# Fitting a nanobody to a charged, aromatic surface

Arginine and lysine are awkward to bind: their side chains are flexible, and their charges are already well served by water. The site in question, on a helix-turn-helix domain-containing protein from Sphingobacterium, puts several of them near a patch of aromatic rings. A binder has to accommodate both kinds of chemistry at once.

Target sequence: MRRTLMAICRYLIRIIRLLHELKFQITHQETENRRVLCALRDEYADLKQQLSSQVEQETIYRDAEYAMEFIGISESTLARHQRKGQLAVAKIDRGKRYFRQQDLERFKREYWNLPD

Starting nanobody: QVQLVESGGGLAKPGGSLRLSCVATGTLVGVSNAGWYRQAPGKDRELVAEIDDDGDIIYADSVKGRFTISRDDAKNAVYLQMSDLKSEDTAVYYCNIIENRKRGGGNRIRAYWGQGTRVTVSS

Folding the sequences together gives this model.
């Protein structure tokens, strides 16, 4: 009778050993990946917080004359889009309208269909 | 996808007339503003005329009384009737149509611009 059954058994034992080694390496790699992902998550959260604080400290206000020149539109056109709620006045100081620089930049891109 | 197609440009003599047409291909929702700009060689683009959804019209001072803007919402079209043409009117004319976009409580816009139609006024 057959040496075939003995060979099959040795082959199966070798496969089981290889599967155990592979499982160990996969588990180690998953632990490494999880550690890297957590570090990236923490660094992203930190950067996001720094950016938010910087944006609050660096809000820039521009008057209507600047807004017209920056966007490239007339006063009548500016007033129209303001009335329609498409460009918000950020504050009024001594009777003058002021706009946030970031709102002017967004409106300009949308109005002229510019890439982001 | 919406595209704007301008037509009606060409060569005219001083004192002549042209009628520009701009028709949107595709579906537009809530057109809040439409108009014409022009750009002469070596000059910045300037407003010629615009009309909003309430029928309020703005003309550049240089074209008041000579040009008439109108819109046809059923055809998604805007027109510019140009009369008493002058050499200073020579330019590429661009139409635009602005959709109002309301998203998350804010009023944003989506602008569409044509590729332009050339108008030349010369004797």
């Amino acid at each position: 009778m057959r040496r075939t059954l003995m060979a099959i058994c040795r082959y199966l034992i070798r496969i089981i050993r290889l599967l155990h080694e592979l499982k160990f390496q996969i588990t180690h790699q998953e632990t490494e990946n999880r550690r890297v992902l957590c570090a990236l998550r923490d660094e992203y959260a930190d950067l996001k917080q720094q950016l938010s604080s910087q944006v609050e400290q660096e809000t820039i206000y521009r008057d209507a004359e600047y807004a017209m020149e920056f966007i490239g539109i007339s006063e009548s056109t500016l007033a129209r889009h303001q009335r329609k709620g498409q460009l918000a006045v950020a504050k009024i100081d001594r009777g003058k309208r002021y706009f946030r620089q970031q709102d002017l930049e967004r409106f300009k891109r949308e109005y002229w269909n510019l890439p982001d | 996808q919406v595209q704007l197609v301008e037509s009606g440009g060409g060569l005219a003599k001083p004192g002549g007339s042209l009628r520009l047409s701009c028709v949107a291909t595709g579906t537009l929702v809530g057109v809040s503003n439409a108009g014409w700009y022009r750009q002469a060689p070596g000059k910045d683009r300037e407003l010629v005329a615009e009309i909003d959804d309430d029928g309020d019209i703005i003309y550049a001072d240089s074209v008041k009384g000579r040009f008439t803007i109108s819109r046809d919402d059923a055809k998604n079209a805007v027109y510019l009737q140009m009369s008493d043409l002058k050499s200073e009117d020579t330019a590429v004319y661009y139409c635009n149509i602005i959709e109002n976009r309301k998203r998350g409580g804010g009023n944003r816009i989506r602008a569409y611009w044509g590729q332009g139609t050339r108008v030349t006024v010369s004797s």

All structures and binding outcomes here are computed, not measured. Numbering runs sequentially along each chain, without an antibody numbering scheme. Edited residues always belong to the nanobody, and the residues they touch belong to the target. Each mutant is compared with the working design, the best so far.

## Mutant 1

The edits are aspartate 56 to phenylalanine and isoleucine 109 to leucine. Asp56, in CDR2, forms salt bridges with the target's Arg80 and Arg83. Ile109, in CDR3, nestles against Gln86, Phe107, Glu110 and Tyr111.

Once both are in the sequence, predicted affinity is lower. No reliable pose emerges, so the lost charge and the altered branching are both suspects.

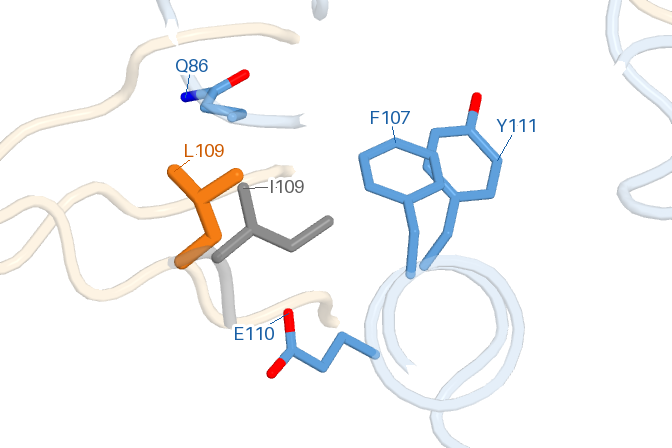
Isoleucine 109 to leucine, overlaid on the earlier pose, with the old side chain gray, the new one orange and the target's Gln86, Phe107, Glu110 and Tyr111 blue. Throughout, dashed lines are the polar contacts of just the one model drawn; a bond that most other predictions lack is treated as absent in the text.

## Mutant 2

Now come aspartate 56 to serine and arginine 108 to tyrosine. Asp56 pairs with two target arginines, while Arg108, in CDR3, pairs with Glu110 and lies against the like-charged Arg106.

Think of these as a predicted downgrade to binding. The complex is uncertain, but giving up salt bridges may cost more than relieving repulsion saves.

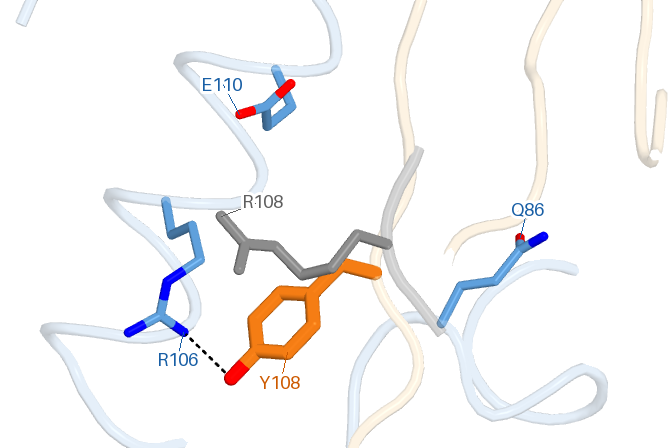
Arginine 108 to tyrosine, near the target's Gln86, Arg106 and Glu110.

## Mutant 3

This mutant takes isoleucine 51 to serine and asparagine 100 to methionine. Ile51, in CDR2, only grazes Arg80; Asn100, in CDR3, hydrogen-bonds to Gln86.

When these are applied, contact with the target should weaken. The placement is unclear, though methionine is a poor substitute for a hydrogen-bonding amide.

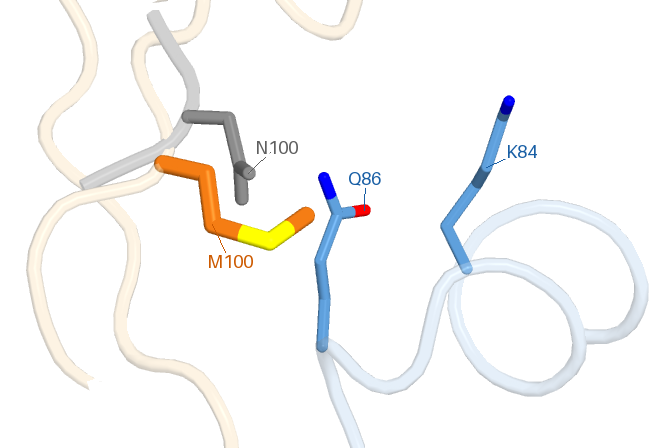
Asparagine 100 to methionine, near the target's Lys84 and Gln86.

## Mutant 4

Serine 32 to aspartate accompanies arginine 108 to tyrosine. Ser32, in CDR1, hydrogen-bonds to Gln86, and Arg108 pairs with Glu110.

Engineered into the working design, they loosen predicted binding. There is no dependable pose, but a second setback with Tyr108 suggests that the arginine is useful.

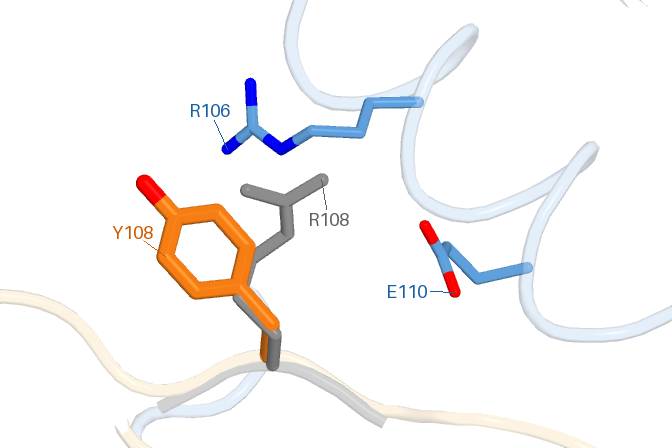
Arginine 108 to tyrosine, beside the target's Arg106 and Glu110.

## Mutant 5

Next are isoleucine 57 to asparagine and isoleucine 109 to tyrosine. Ile57, in CDR2, just brushes Arg80, whereas Ile109 sits against Phe107, Tyr111 and their neighbors.

My read on the prediction: probably a loss in affinity. The binding geometry is unresolved; tyrosine may be the wrong shape for the isoleucine's niche.

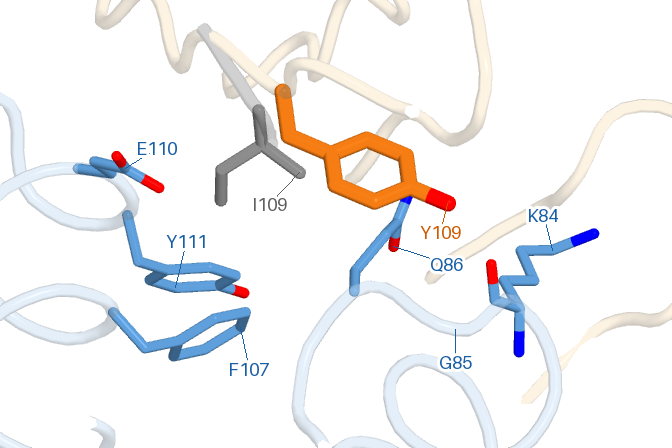
Isoleucine 109 to tyrosine, overlaid on the earlier pose near the target's Gln86, Phe107, Glu110 and Tyr111.

## Mutant 6

Aspartate 52 to glutamate and arginine 108 to lysine both preserve charge. Asp52, in CDR2, bridges to Arg80 and Lys84, and Arg108 to Glu110.

With these in place, affinity is expected to be lower. No convincing pose results, but reach and shape may matter alongside charge.

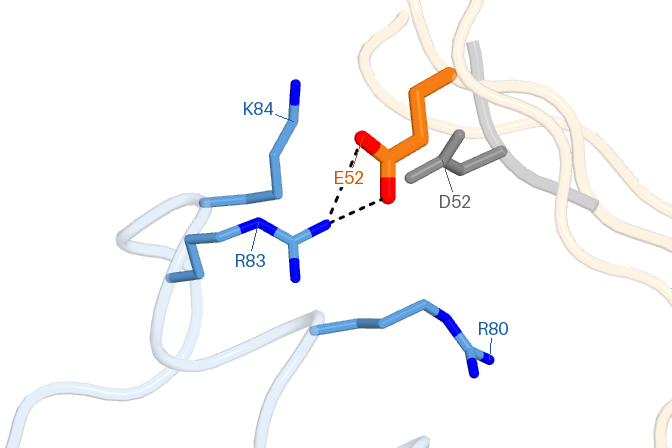
Aspartate 52 to glutamate, near the target's Arg80, Arg83 and Lys84.

## Mutant 7

Here we have valine 29 to serine and aspartate 52 to glycine. Val29, in CDR1, has no lasting target contact; Asp52 pairs with Arg80 and Lys84.

Count this as a predicted upgrade, and the new working design. Ser29 stays off the target and Gly52 hardly reaches Arg80, but the surroundings shift. The binder's Asp54 now lies against Arg80, Ser32 leaves Gln86 for Lys84, and Asn33 replaces Tyr37 as a hydrogen-bond partner for the target's Tyr111. Glycine may let the loops settle better, although Ser29 could contribute indirectly.

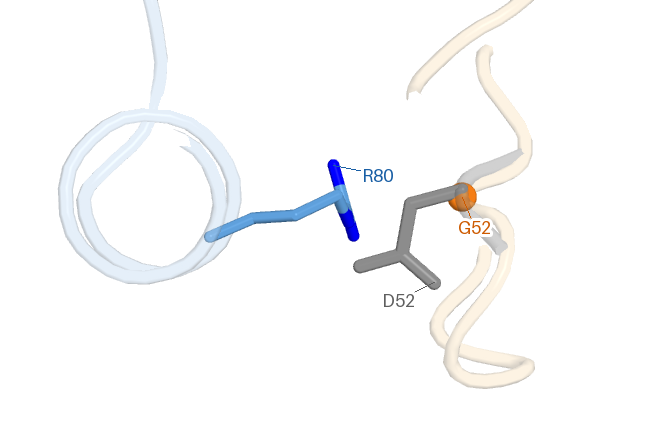
Aspartate 52 to glycine near the target's Arg80, with the old binder overlaid on the new pose.

## Mutant 8

The edits are serine 32 to aspartate and arginine 108 to glycine. Ser32 rests on Lys84, while Arg108 touches Arg106, pairs with Glu110 and makes a backbone hydrogen bond with Gln86.

On applying them, modelled binding weakens. Asp32 gains salt bridges to Arg80 and Lys84 and a hydrogen bond to His81. However, Gly108 keeps only the backbone bond, and the binder's Glu50 loses its bridge to Arg80. The losses apparently outweigh the gains.

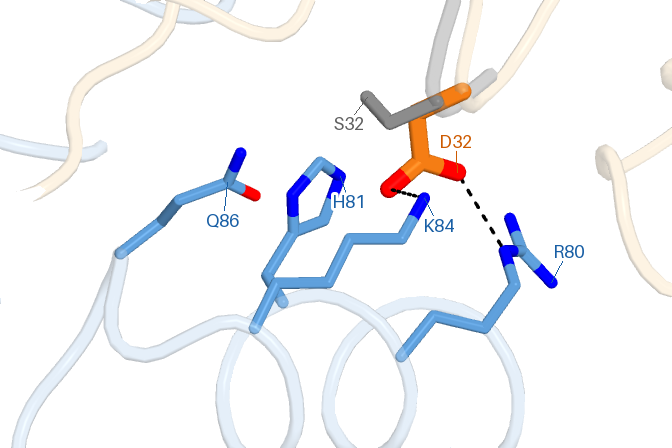
Serine 32 to aspartate, among the target's Arg80, His81, Lys84 and Gln86.

## Mutant 9

Two CDR2 neighbors change: aspartate 53 to asparagine and aspartate 54 to arginine. Asp53 pairs with Lys84, and Asp54 with Arg80 and Arg83.

In the working design, these loosen predicted binding sharply. No credible pose remains, plausibly because two acids disappear and a positive charge now faces a positive surface.

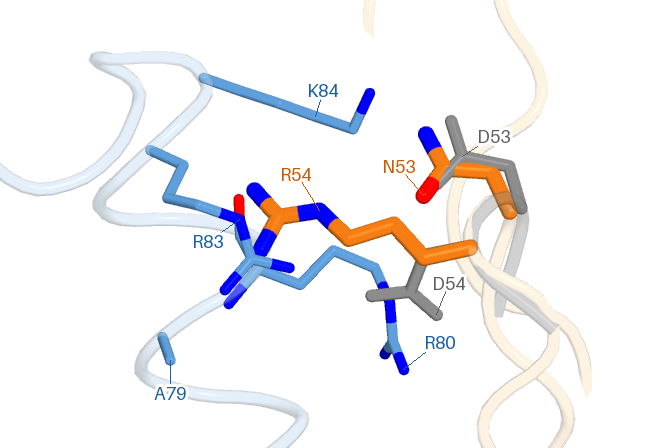
Aspartate 53 to asparagine and aspartate 54 to arginine, overlaid on the earlier pose near the target's Arg80, Arg83 and Lys84.

## Mutant 10

Serine 32 to glycine joins aspartate 53 to glutamate. Both original residues touch Lys84, the aspartate through a salt bridge.

The computed verdict: probably a large loss in affinity. With the pose uncertain, the cause could be a floppier CDR1, an acid that reaches too far, or both.

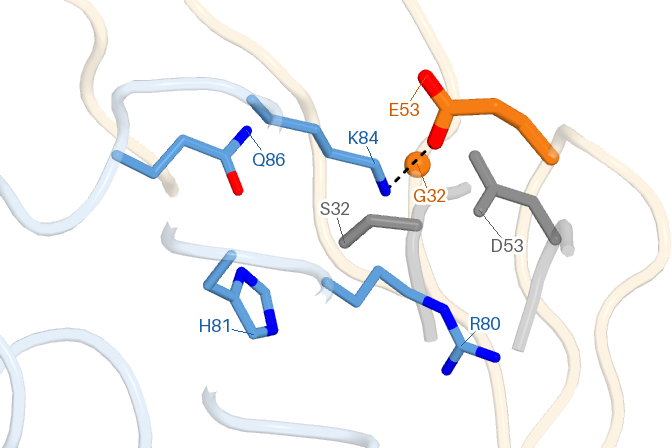
Serine 32 to glycine and aspartate 53 to glutamate, near the target's Arg80, His81, Lys84 and Gln86.

## Mutant 11

This one combines aspartate 54 to asparagine with asparagine 107 to arginine. Asp54 bridges to Arg80 and Arg83. Asn107, in CDR3, hydrogen-bonds to the Lys84 backbone and touches Gly85 and Gln86.

Once they are in, predicted affinity is much lower. There is no trustworthy pose, but both edits make the binder more positive, which probably suits this basic site poorly.

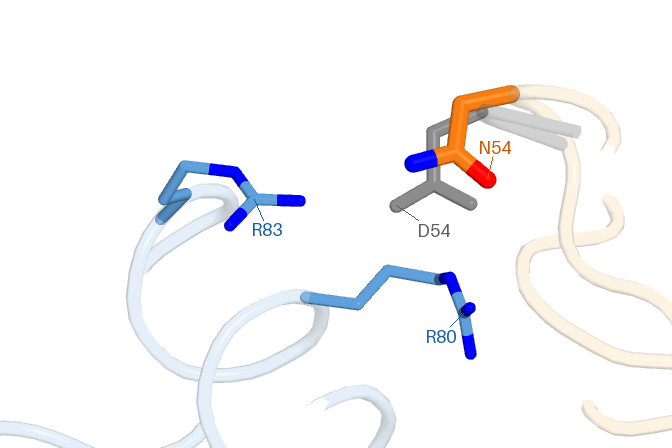
Aspartate 54 to asparagine, overlaid on the earlier pose beside the target's Arg80 and Arg83.

## Mutant 12

Serine 32 to proline comes with aspartate 54 to threonine. Ser32 leans on Lys84, and Asp54 engages Arg80 and Arg83.

Think of the pair as a major predicted downgrade. The complex is poorly defined; threonine cannot form those salt bridges, and proline may distort CDR1.

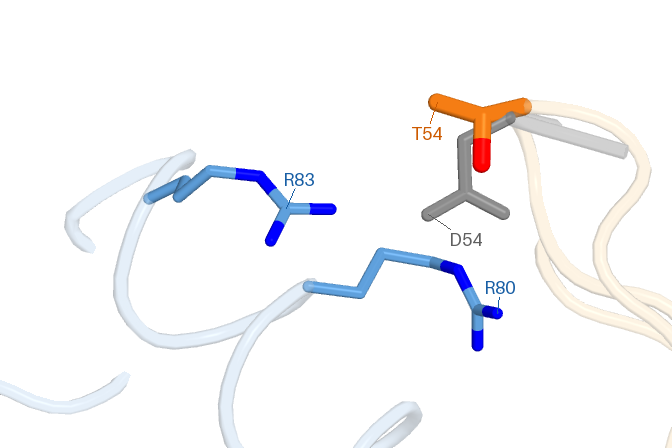
Aspartate 54 to threonine, overlaid on the earlier pose beside the target's Arg80 and Arg83.

## Mutant 13

Aspartate 54 to arginine is now paired with isoleucine 109 to leucine. Asp54 holds two target arginines, and Ile109 meets the aromatic patch.

When both are applied, contact should weaken greatly. No reliable pose appears. All four replacements of Asp54 have fared badly, which points to its charge, though each came with a second edit.

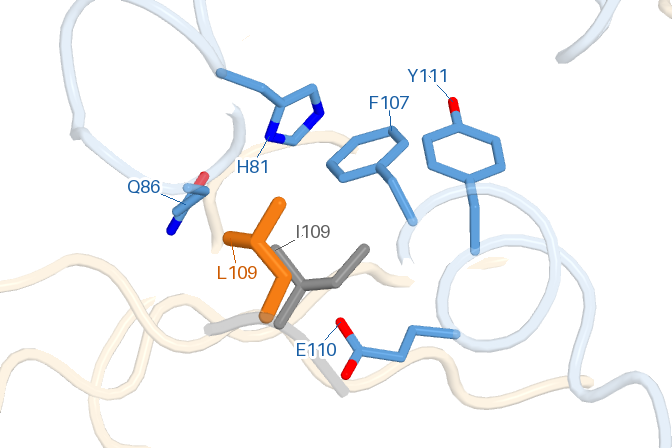
Isoleucine 109 to leucine, overlaid on the earlier pose near the target's Gln86, Phe107, Glu110 and Tyr111.

## Mutant 14

The edits are serine 32 to threonine and asparagine 96 to glutamine. Ser32 touches Lys84, while Asn96, at the base of CDR3, scarcely reaches Tyr111.

Built into the working design, they tighten predicted binding, and both carry forward. Gln96 lies against Tyr111 and hydrogen-bonds to its backbone, presumably thanks to the extra methylene. Thr32 touches Arg80 and His81 and hydrogen-bonds to Gln86. The binder's Ile98 also reaches His81, while Arg108 loses its backbone bond with Gln86. Either edit could account for the gain.

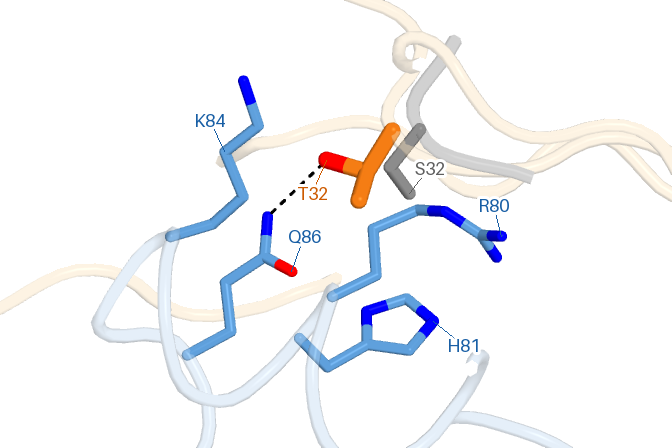
Serine 32 to threonine, among the target's Arg80, His81, Lys84 and Gln86.

## Mutant 15

Next come threonine 32 to tyrosine and isoleucine 109 to tryptophan. Thr32 contacts Arg80, His81 and Gln86; Ile109 contacts Gln86, Phe107, Glu110 and Tyr111.

My reading of the model: probably a steep loss in affinity. The pose is unresolved, but two large rings may crowd spaces that smaller residues already fill.

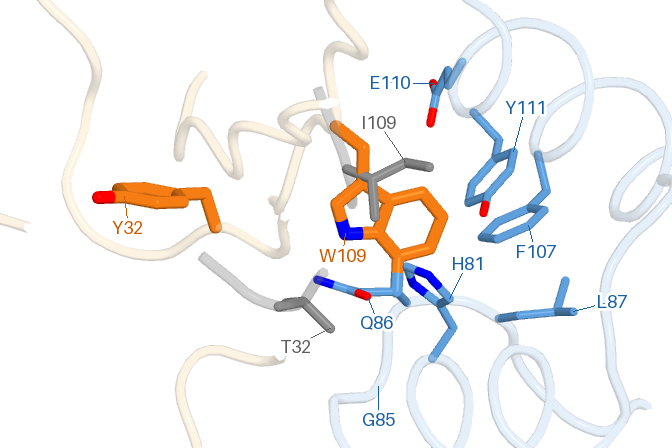
Threonine 32 to tyrosine and isoleucine 109 to tryptophan, near the target's His81, Gln86, Phe107 and Tyr111.

## Mutant 16

This mutant takes aspartate 53 to serine and aspartate 56 to glutamate. Asp53 pairs with Lys84, while Asp56 pairs with Arg80 and hydrogen-bonds to Ser76.

With both in the sequence, expected affinity is far lower. No clear pose emerges. Asparagine, glutamate and serine at 53 have all accompanied large losses, suggesting that both charge and length matter there.

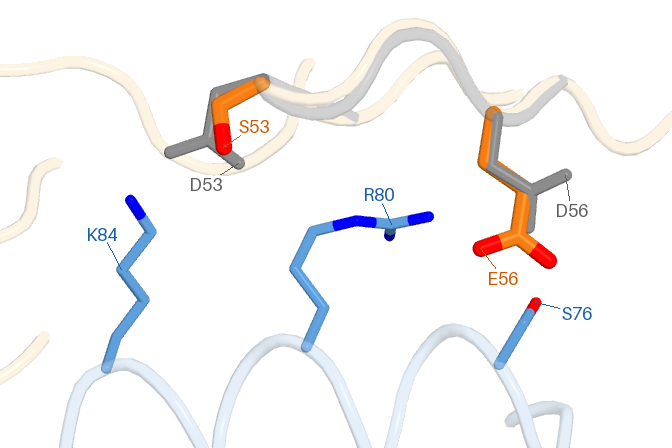
Aspartate 53 to serine and aspartate 56 to glutamate, overlaid on the earlier pose near the target's Ser76, Arg80 and Lys84.

## Mutant 17

CDR3 receives asparagine 107 to valine and alanine 111 to proline. Asn107 hydrogen-bonds to the Lys84 backbone and touches Gln86; the binder's Ala111 rests on the target's Tyr111.

Consider this a predicted downgrade. Val107 touches Gly85 and Gln86 but lacks the hydrogen bond, and Pro111 leaves Tyr111 for Glu110 and Asn113. The new packing seems not to repay what is lost.

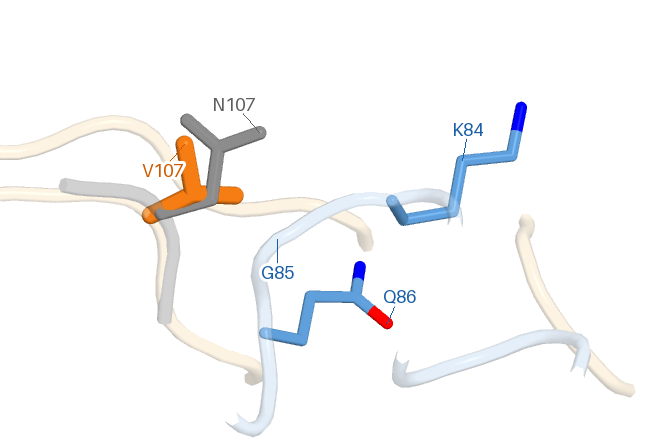
Asparagine 107 to valine, beside the target's Lys84, Gly85 and Gln86.

## Mutant 18

In CDR1, the edits are threonine 32 to serine and asparagine 33 to aspartate. Thr32 touches Arg80, His81 and Gln86, and Asn33 hydrogen-bonds to Arg80 and Tyr111.

When these are applied, contact with the target should strengthen, and both are kept. Asp33 forms a salt bridge with Arg80 and a hydrogen bond with His81, while Ser32 returns to Lys84. The binder's Arg108 regains its backbone bond with Gln86, though Asp56 lets go of Arg80 and Ile98 of His81. A well-placed acid is a plausible explanation, but the serine may share the credit.

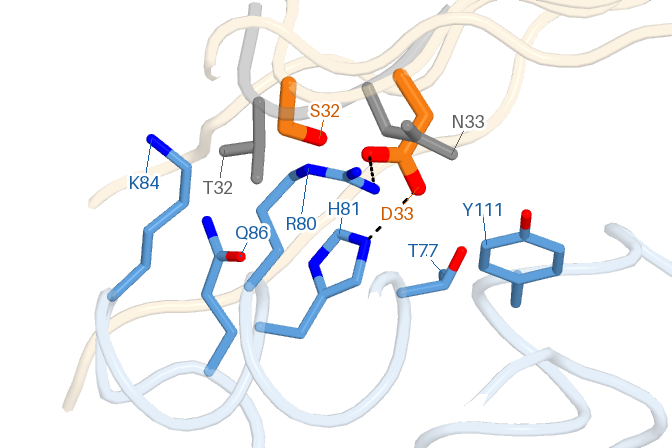
Threonine 32 to serine and asparagine 33 to aspartate, near the target's Arg80, His81, Lys84 and Tyr111.

## What this target wants

Mutant 18 is the best design overall, carrying Ser29, Asp33, Gly52 and Gln96. Its predicted binding is far better than the starting nanobody's, with moderate confidence in the modelled interface.

Final sequence: QVQLVESGGGLAKPGGSLRLSCVATGTLSGVSDAGWYRQAPGKDRELVAEIGDDGDIIYADSVKGRFTISRDDAKNAVYLQMSDLKSEDTAVYYCQIIENRKRGGGNRIRAYWGQGTRVTVSS

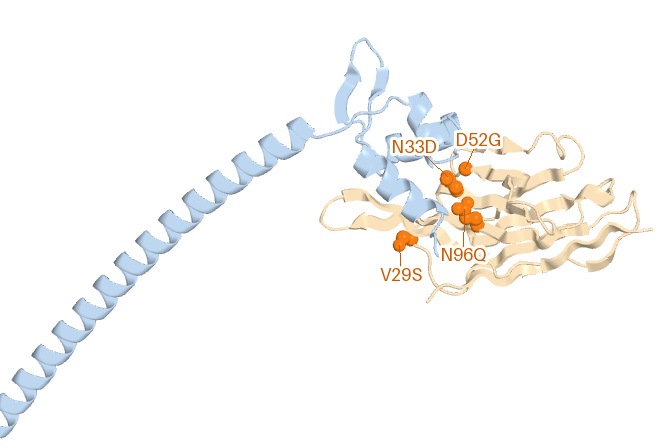
The final complex, with the target pale blue, the binder pale orange and side chains that differ from the start as orange spheres.

The predictions favor precisely placed acids against the target's basic helix: Asp33 and Glu50 for Arg80, Asp54 for Arg80 and Arg83, and Asp53 for Lys84. They also favor a small residue at binder position 32 and glycine at 52, so more acid is not automatically better.

At the aromatic patch, they favor compact hydrophobic side chains. The binder's Ile109 meets Phe107 and Tyr111, Ile98 and Ala111 also meet Tyr111, and framework Tyr37 and Trp113 cover the target's Trp112. Binder amides supply hydrogen bonds, from Gln96 to the Tyr111 backbone, Asn107 to the Lys84 backbone and Asn100 to Gln86, while Arg108 pairs with Glu110.

Because every edit came with a partner, these single-position lessons are inferences. With that caveat, the predictions favor avoiding neutral or positive residues at 53 and 54, longer acids in place of the CDR2 aspartates, bulky rings at 32 and 109, and even conservative replacements for Arg108 or Ile109.